The starting nanobody covered a largely hydrophobic patch on its target, V-type ATP synthase subunit F from the Terrabacteria group. A helix near the target's N-terminus offered leucine, isoleucine and phenylalanine side chains, and beside it a strand ran into a loop with backbone groups available for hydrogen bonding. Every structure here was predicted, and every verdict on binding was computed from those structures rather than measured.

Target sequence: MDELVLFSNKSEAILFKAIGFLVHVVKDEEEITEILKELPKEVKVIAYDTFFTSFFTEYTKNQKQLYPLYLPLPFNTEDEGKAISEMKESIRKSIGIDLL

Starting nanobody: QVQLQESGGGLVQAGGSLRLSCAASERISGSYIVGWFRQGPGKEREFAAAINWGDGSTYYADSVKGRFTISRDNDKNTVYLQMNSLKPDDTAVYYCAALLLKANRNYGGGRVELYWGQGTQVTVSS

Structure prediction before any mutation:
């Protein structure tokens, strides 16, 4: 039963298969778009790695249906140095504190 | 914070067996899934096996089904990978990984913590 779907850019996300997710390990937004076109109707939850937050925020902005539920799922494995840099810069811009 | 340490790798002839162990440095709160990945020479890291802590469910890559068995020992906070009928293609560095799904109390959602071991070499000779 394919009610739970996960999108992530991390290969270790495949471990979610052990709790019943249909897992798509994808490298970019074009792959996500293609998969979403063919998504089974029984899908109730789309969990997504927050690496793809920009895509899913835009994709869902006009969503009016109750299902599927779109659930951001932060992975705290520190996605390369890029994610850390962006977090530090966001904090600096928001509250004026340099964490380094 | 959580450290994973693999052991049990080595050199074995084709058709032989090995048992890998993955010990966690401390008991992990919340729900977690533990699995094994492997990286052969010149290849990308690939999934081998996983076990769900909550209900004991297991998943295997097609390439290892029927030959590998994942299990755990609650008292020792350790996960095992029993590898039977080994083939030269099973030669790889084997990595233990733990995925912890935690409630995010401030958001009402969840979050994922990922931890990796250092790897243990398995070499299968013909």
């Amino acid at each position: 039963m394919d009610e739970l779907v996960l999108f992530s850019n991390k290969s270790e996300a495949i471990l979610f298969k052990a709790i019943g997710f249909l897992v798509h390990v994808v490298k970019d937004e074009e792959e996500i778009t293609e998969i979403l076109k063919e998504l089974p109707k029984e899908v109730k939850v789309i969990a997504y790695d927050t690496f793809f937050t920009s895509f899913f925020t835009e994709y869902t902005k006009n969503q009016k249906q109750l299902y599927p539920l779109y659930l951001p799922l932060p992975f705290n494995t520190e996605d390369e140095g890029k994610a850390i840099s962006e977090m530090k810069e966001s904090i600096r811009k928001s509250i004026g504190i340099d964490l380094l | 914070q959580v450290q994973l340490q693999e052991s049990g790798g080595g050199l074995v002839q084709a058709g032989g067996s090995l048992r890998l162990s993955c010990a966690a440095s401390e008991r992990i709160s919340g729900s977690y899934i533990v699995g094994w990945f492997r990286q052969g020479p010149g290849k990308e890291r690939e999934f081998a096996a996983a076990i769900n802590w909550g209900d004991g469910s297991t998943y295997y890559a097609d390439s290892v089904k029927g030959r590998f068995t994942i299990s755990r020992d609650n008292d020792k906070n350790t996960v095992y990978l029993q590898m039977n009928s080994l083939k030269p293609d099973d030669t790889a560095v084997y990595y233990c990984a733990a995925l912890l799904l935690k409630a995010n109390r401030n958001y009402g959602g969840g979050r994922v913590e990922l931890y990796w071991g250092q790897g243990t070499q398995v070499t299968v000779s013909s």

Residues are numbered sequentially along each chain, without an antibody numbering scheme. Each variant was made from the best design so far, called the parent sequence, and compared with it.

## Variant 1: K102F

The CDR3 mutation K102F was predicted to leave binding about the same. Neither lysine nor phenylalanine made a lasting contact with the target, so the ring apparently had nothing to bury itself against. Binder L114 gained a backbone hydrogen bond to target N76, but the parent sequence stayed as it was.

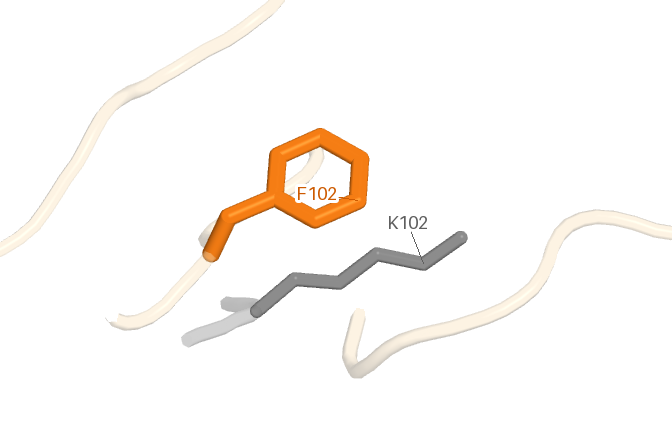
K102F, with the old side chain in gray and the new one in orange; target residues, blue in close-ups, are too distant to appear here. In every panel, a dashed line is a polar contact in that particular model; the discussion ignores those that don't recur across predictions.

## Variant 2: L101W

Next door in CDR3, L101W was predicted to strengthen binding. The leucine had only grazed target I19, whereas the tryptophan lay against target F16, I19, F21, L73 and L99. Its broad ring probably covered hydrophobic surface that leucine could not span. The nanobody also shifted, bringing its Y107 against target P72 and giving its L114 a backbone hydrogen bond to target N76. L101W entered the parent sequence.

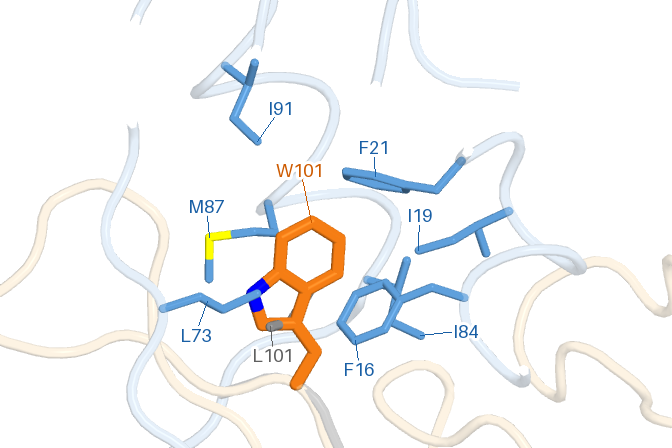
L101W among target F16, I19, F21 and L73, with the old binder overlaid on the new pose.

## Variant 3: L99N

Putting L99N into the binder's CDR3 was predicted to weaken binding severely. The leucine had rested on target L15 and F16, and with asparagine the nanobody could not be placed reliably. A polar amide is costly to bury without hydrogen-bond partners, which likely made it a poor match for this greasy helix face. Leucine stayed.

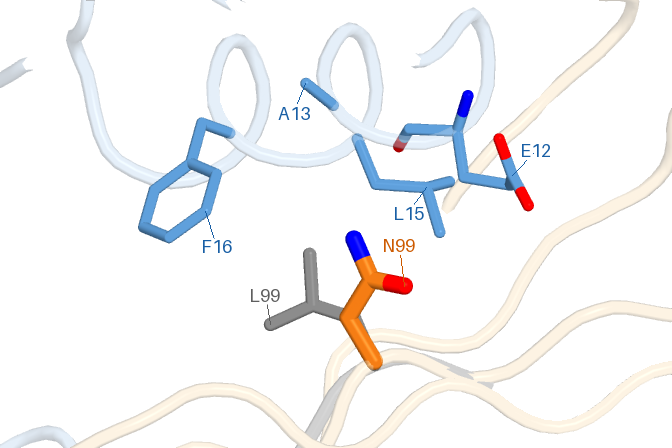
Binder L99N overlaid on the earlier pose, near target E12, A13, L15 and F16.

## Variant 4: N52D

N52D, in CDR2, was predicted to weaken binding and was dropped. Both side chains touched target I19, but binder Y107 lost its contact with target P72, and binder W116 lost a hydrogen bond to target E12. Aspartate is nearly the same shape as asparagine, so the cost may have come from placing a charge beside a hydrophobic residue.

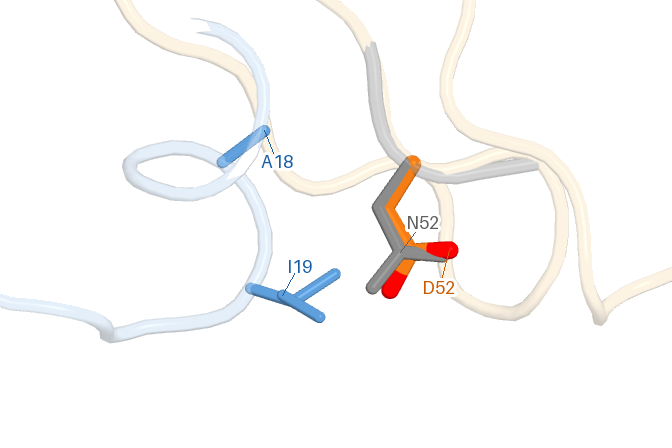
N52D beside target A18 and I19, with the old binder overlaid on the new pose.

## Variant 5: V112M

With V112M in CDR3, binding was predicted to weaken sharply. Valine had nestled against target F16, L73 and F75 while its backbone hydrogen-bonded to the backbone of target P74 and N76. The methionine variant had no trustworthy bound arrangement. Short, branched valine favors an extended backbone, and a longer side chain may have disrupted both packing and pairing. Valine was retained.

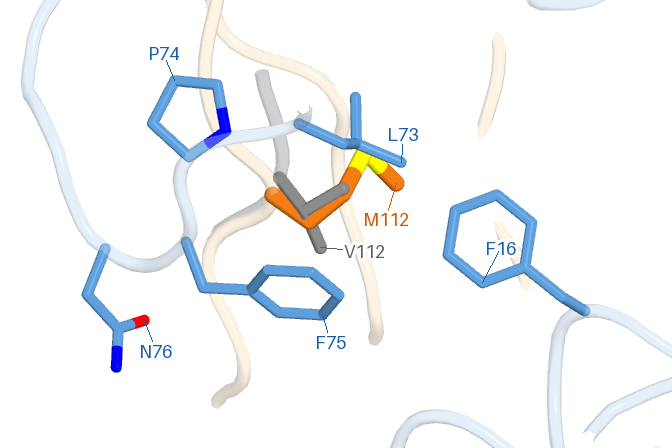
V112M overlaid on the earlier pose, with target F16 and L73 through N76.

## Variant 6: S31K

The CDR1 mutation S31K made little difference to predicted binding. Neither residue touched the target consistently, suggesting that lysine could remain in solvent. The pose moved and binder L114 lost its backbone hydrogen bond to target N76, with no clear net effect. The mutation was not kept.

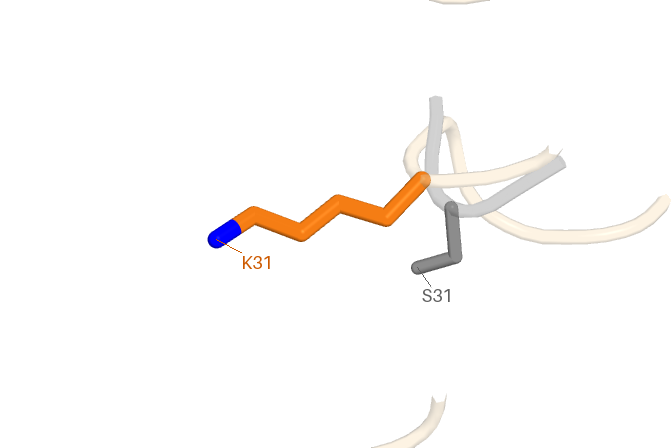
S31K, with the old binder overlaid on the new pose and no target residue near enough to draw.

## Variant 7: G109E

Back in CDR3, G109E was predicted to weaken binding. Glycine had brushed target L71 and L73, while glutamate settled against target P72 in a shifted pose. Binder F47 gained contact with target L15, but binder Y107 came away from target P72 and P74, and binder L114 from target F75. The new side chain may have displaced more useful packing, and glycine stayed.

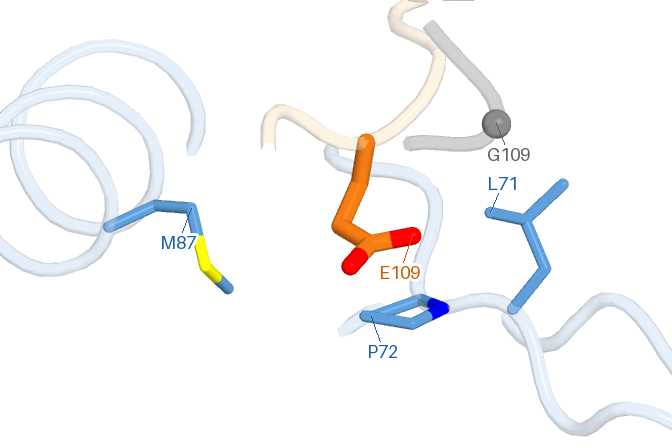
G109E near target L71, P72 and M87, with the old binder overlaid on the new pose.

## Variant 8: S31F

S31F, another CDR1 mutation, was predicted to weaken binding and was discarded. Serine had no persistent target contact to lose, yet the variant could not be positioned with confidence. The contacts do not explain this, although the tolerance for flexible lysine hints at a problem with the rigid, hydrophobic ring.

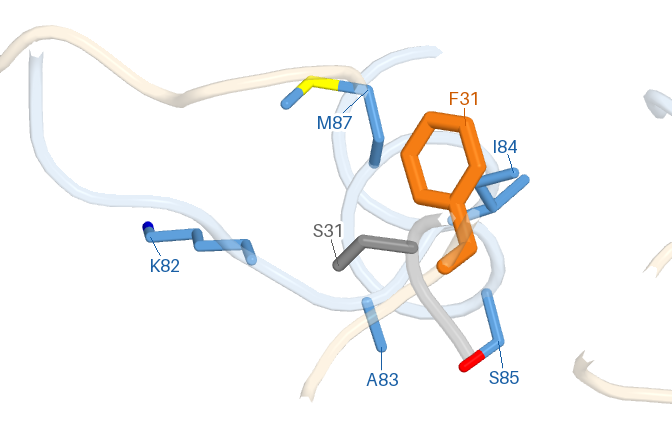
S31F overlaid on the earlier pose, near target K82 through S85 and M87.

## Variant 9: G35I

At the end of CDR1, G35I was predicted to weaken binding greatly. Glycine had made glancing contact with target L15, and isoleucine left the complex without a dependable structure. Although isoleucine suits a leucine neighbor chemically, there was probably no room for it. The parent sequence kept its glycine.

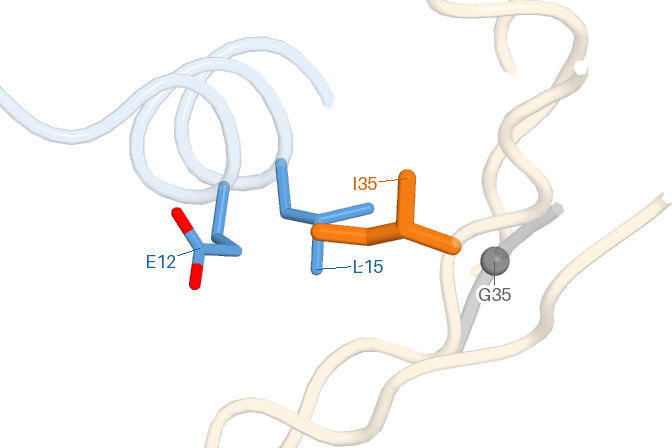
G35I overlaid on the earlier pose, beside target E12 and L15.

## Variant 10: G35T

G35T put a smaller, more polar residue at the same site, and it too was predicted to weaken binding greatly. Once the glycine beside target L15 was replaced, the nanobody's placement again became uncertain. Threonine and isoleucine differ in polarity but both branch near the backbone, so crowding was the likelier shared cause. Glycine remained.

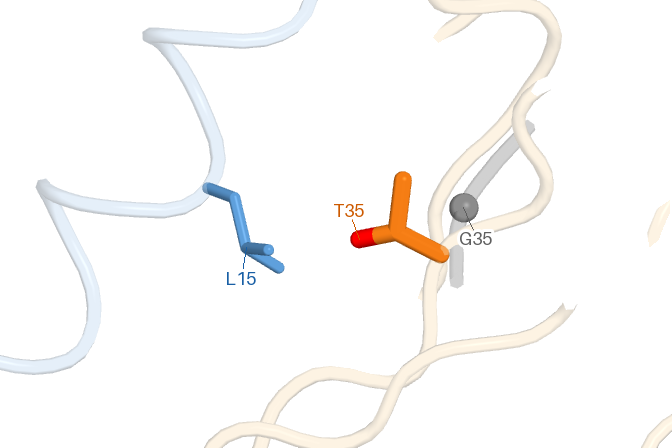
G35T next to target L15.

## Variant 11: K102F

Tried on the parent sequence containing W101, K102F was predicted to strengthen binding and was carried forward. Lysine had lacked a stable contact, and phenylalanine only skimmed target L73, but the pose changed. Binder F47 met target L15, binder A103 met target L71, and binder G110 formed a backbone hydrogen bond with target P72. Meanwhile, binder W101 left target L73, and binder Y107 left target P72 and P74.

The benefit seemed to come more from this rearrangement than from the ring's own contact. The same mutation had been neutral before L101W, showing how an outcome can depend on a neighbor.

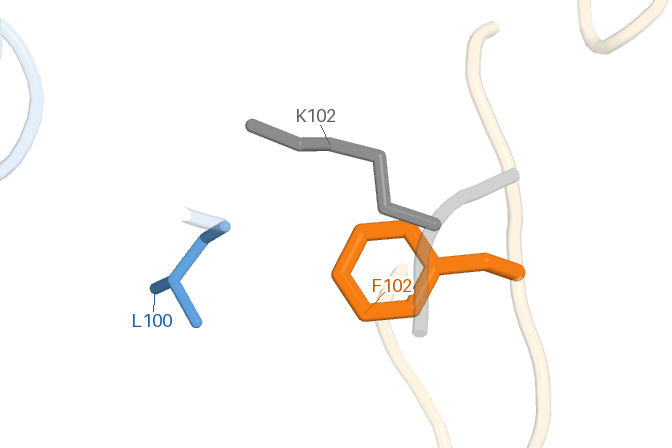
K102F near target L100, with the old binder overlaid on the new pose.

## Variant 12: I33L

The CDR1 mutation I33L was predicted to weaken binding. Both isomers contacted target L15, F16 and I19. Binder F37 and W116 gained contacts with target S11 and E12, respectively, while binder F47 and Y59 lost theirs with target L15 and A18. Moving the side chain's branch point may have seated the helix less snugly, though the contacts alone do not settle it. Isoleucine stayed.

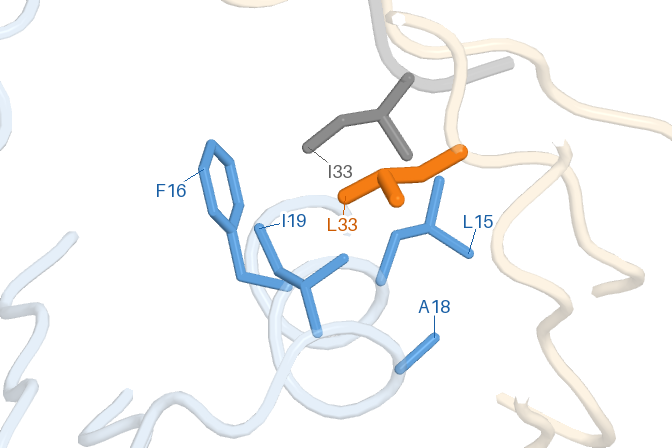
I33L with target L15, F16, A18 and I19.

## Variant 13: G110D

Binding was predicted to weaken with G110D in CDR3. Aspartate lay against target L73, but glycine's hydrogen bond to the backbone of target P72 disappeared. As the pose moved, binder L114 and W116 gained contacts, while binder F47 and A103 lost their hold on target L15 and L71. Glycine's flexibility may have allowed the backbone pairing, and a carboxylate is a poor partner for leucine. The mutation was set aside.

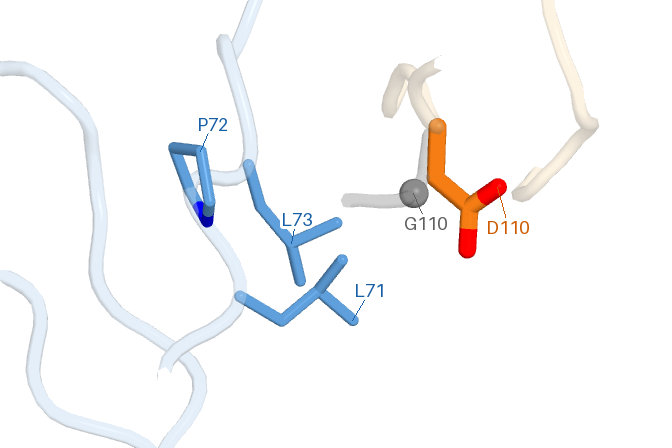
G110D alongside target L71, P72 and L73.

## Variant 14: R111E

Reversing a CDR3 charge with R111E was predicted to strengthen binding. Arginine had leaned on target I84, whereas glutamate only lightly touched target L73 and P74. Binder F37 gained contact with target S11, but binder V112 lost its packing with target F16 and its backbone hydrogen bond to target P74.

These contacts do not readily explain the gain. One possibility is that removing arginine eased repulsion from nearby target K88 and R92. R111E joined the parent sequence.

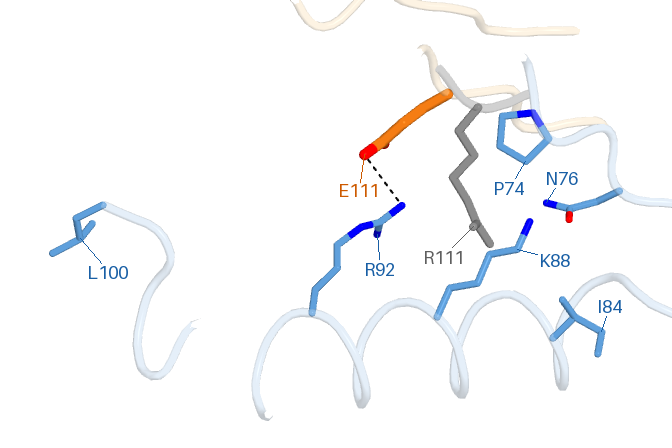
R111E with target P74, N76, I84, K88 and R92.

## Variant 15: L114V

Shortening a CDR3 side chain through L114V was predicted to strengthen binding, and the mutation was kept. Valine preserved leucine's contact with target E12 and added a hydrogen bond between its backbone and that of target N76, perhaps helped by its preference for extended conformations.

Elsewhere in the loop, binder A103 traded target L71 for target L99 and paired with the backbone of target D98. Binder N104 also hydrogen-bonded to the backbone of target I95, so some of the benefit may have come from engaging the target's C-terminal tail.

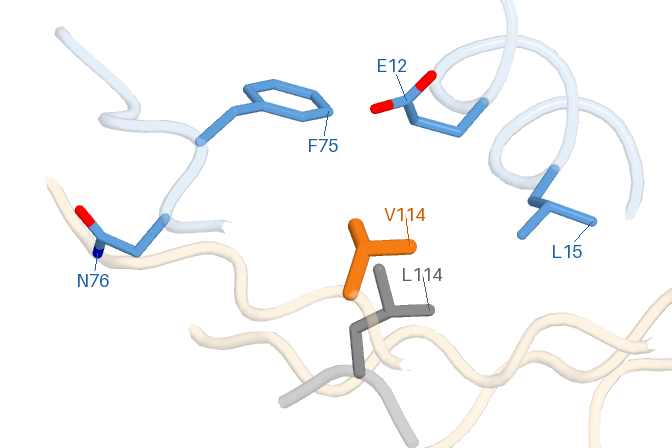
L114V among target E12, L15, F75 and N76.

## Variant 16: E111Q

Neutralizing the CDR3 glutamate with E111Q left predicted binding essentially unchanged. In the parent sequence, E111 by now lay against target K88, formed a salt bridge with it and hydrogen-bonded to target N76. Glutamine kept the packing and instead hydrogen-bonded to the backbone of target P74. The salt bridge thus appeared dispensable, suggesting that losing arginine had mattered more than gaining a negative charge. Glutamate stayed.

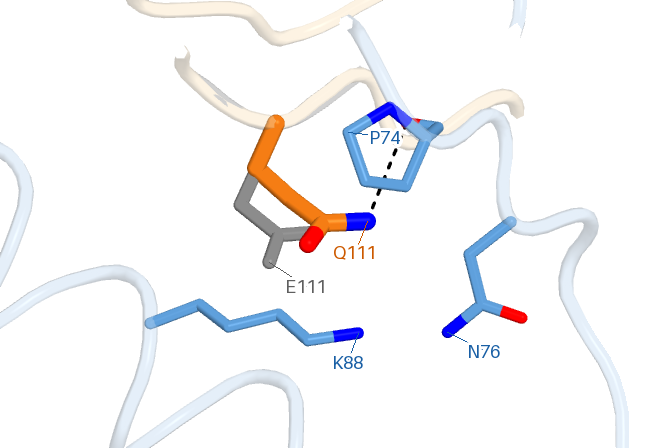
E111Q beside target P74, N76 and K88.

## Variant 17: W101V

W101V, in CDR3, was predicted to weaken binding drastically and was rejected. Tryptophan had spanned target F16, I19, F21, I97 and L99, of which valine reached only F16. Binder L99 gained contact with target E12, but binder S31 and L100 lost their interactions with target R92, and binder F102 left target I91. Hydrophobicity alone was apparently insufficient without the reach to bridge the target's helix and tail.

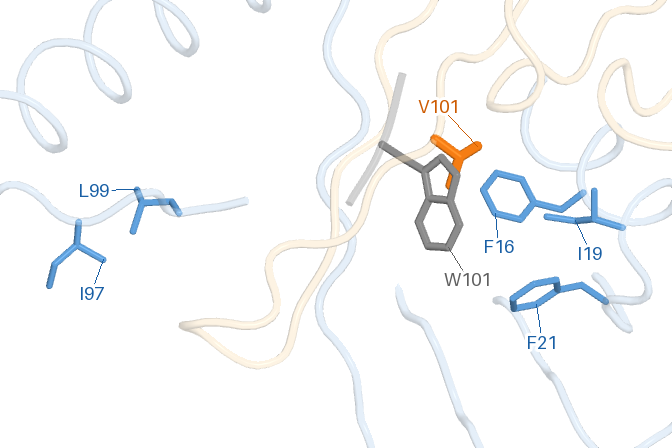
W101V with target F16, I19, F21, I97 and L99.

## What this target wants

The best design carried L101W, K102F, R111E and L114V, all in CDR3. Together they were predicted to strengthen binding greatly over the starting nanobody, and the interface was modelled with confidence.

Final sequence: QVQLQESGGGLVQAGGSLRLSCAASERISGSYIVGWFRQGPGKEREFAAAINWGDGSTYYADSVKGRFTISRDNDKNTVYLQMNSLKPDDTAVYYCAALLWFANRNYGGGEVEVYWGQGTQVTVSS

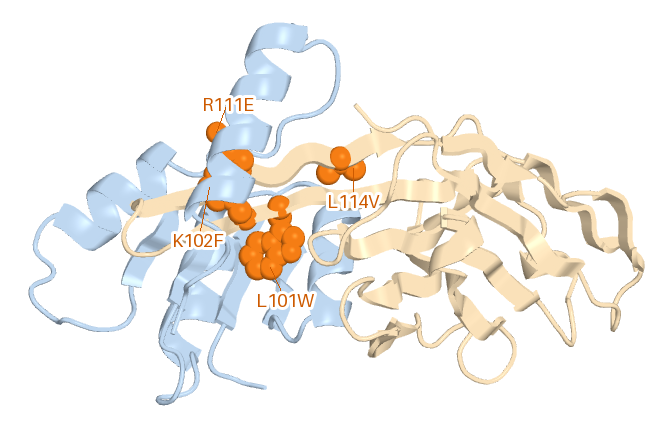
The final complex, with the target in pale blue, the binder in pale orange and the mutated side chains as orange spheres.

The predictions favored a close hydrophobic fit around target L15, F16 and I19. On the binder, that meant isoleucine at 33, leucine at 99 and a large aromatic tryptophan at 101, with glycine at 35 apparently leaving room for the helix. Phenylalanine at binder position 102 helped once W101 was present, and ended up against target I91 and R92.

Along target P72 to N76, the predictions favored backbone pairing, supplied by binder G110 and compact valines at 112 and 114. Binder position 111, near target K88, did better with glutamate than arginine, and glutamine served about as well as glutamate.

The binder changes to avoid, by these predictions, were acidic residues at 52, 109 or 110, branched bulk at 35, a polar residue at 99 and a small one at 101. Even hydrophobic replacements needed a suitable shape, since phenylalanine at 31, leucine at 33 and methionine at 112 were all disfavored.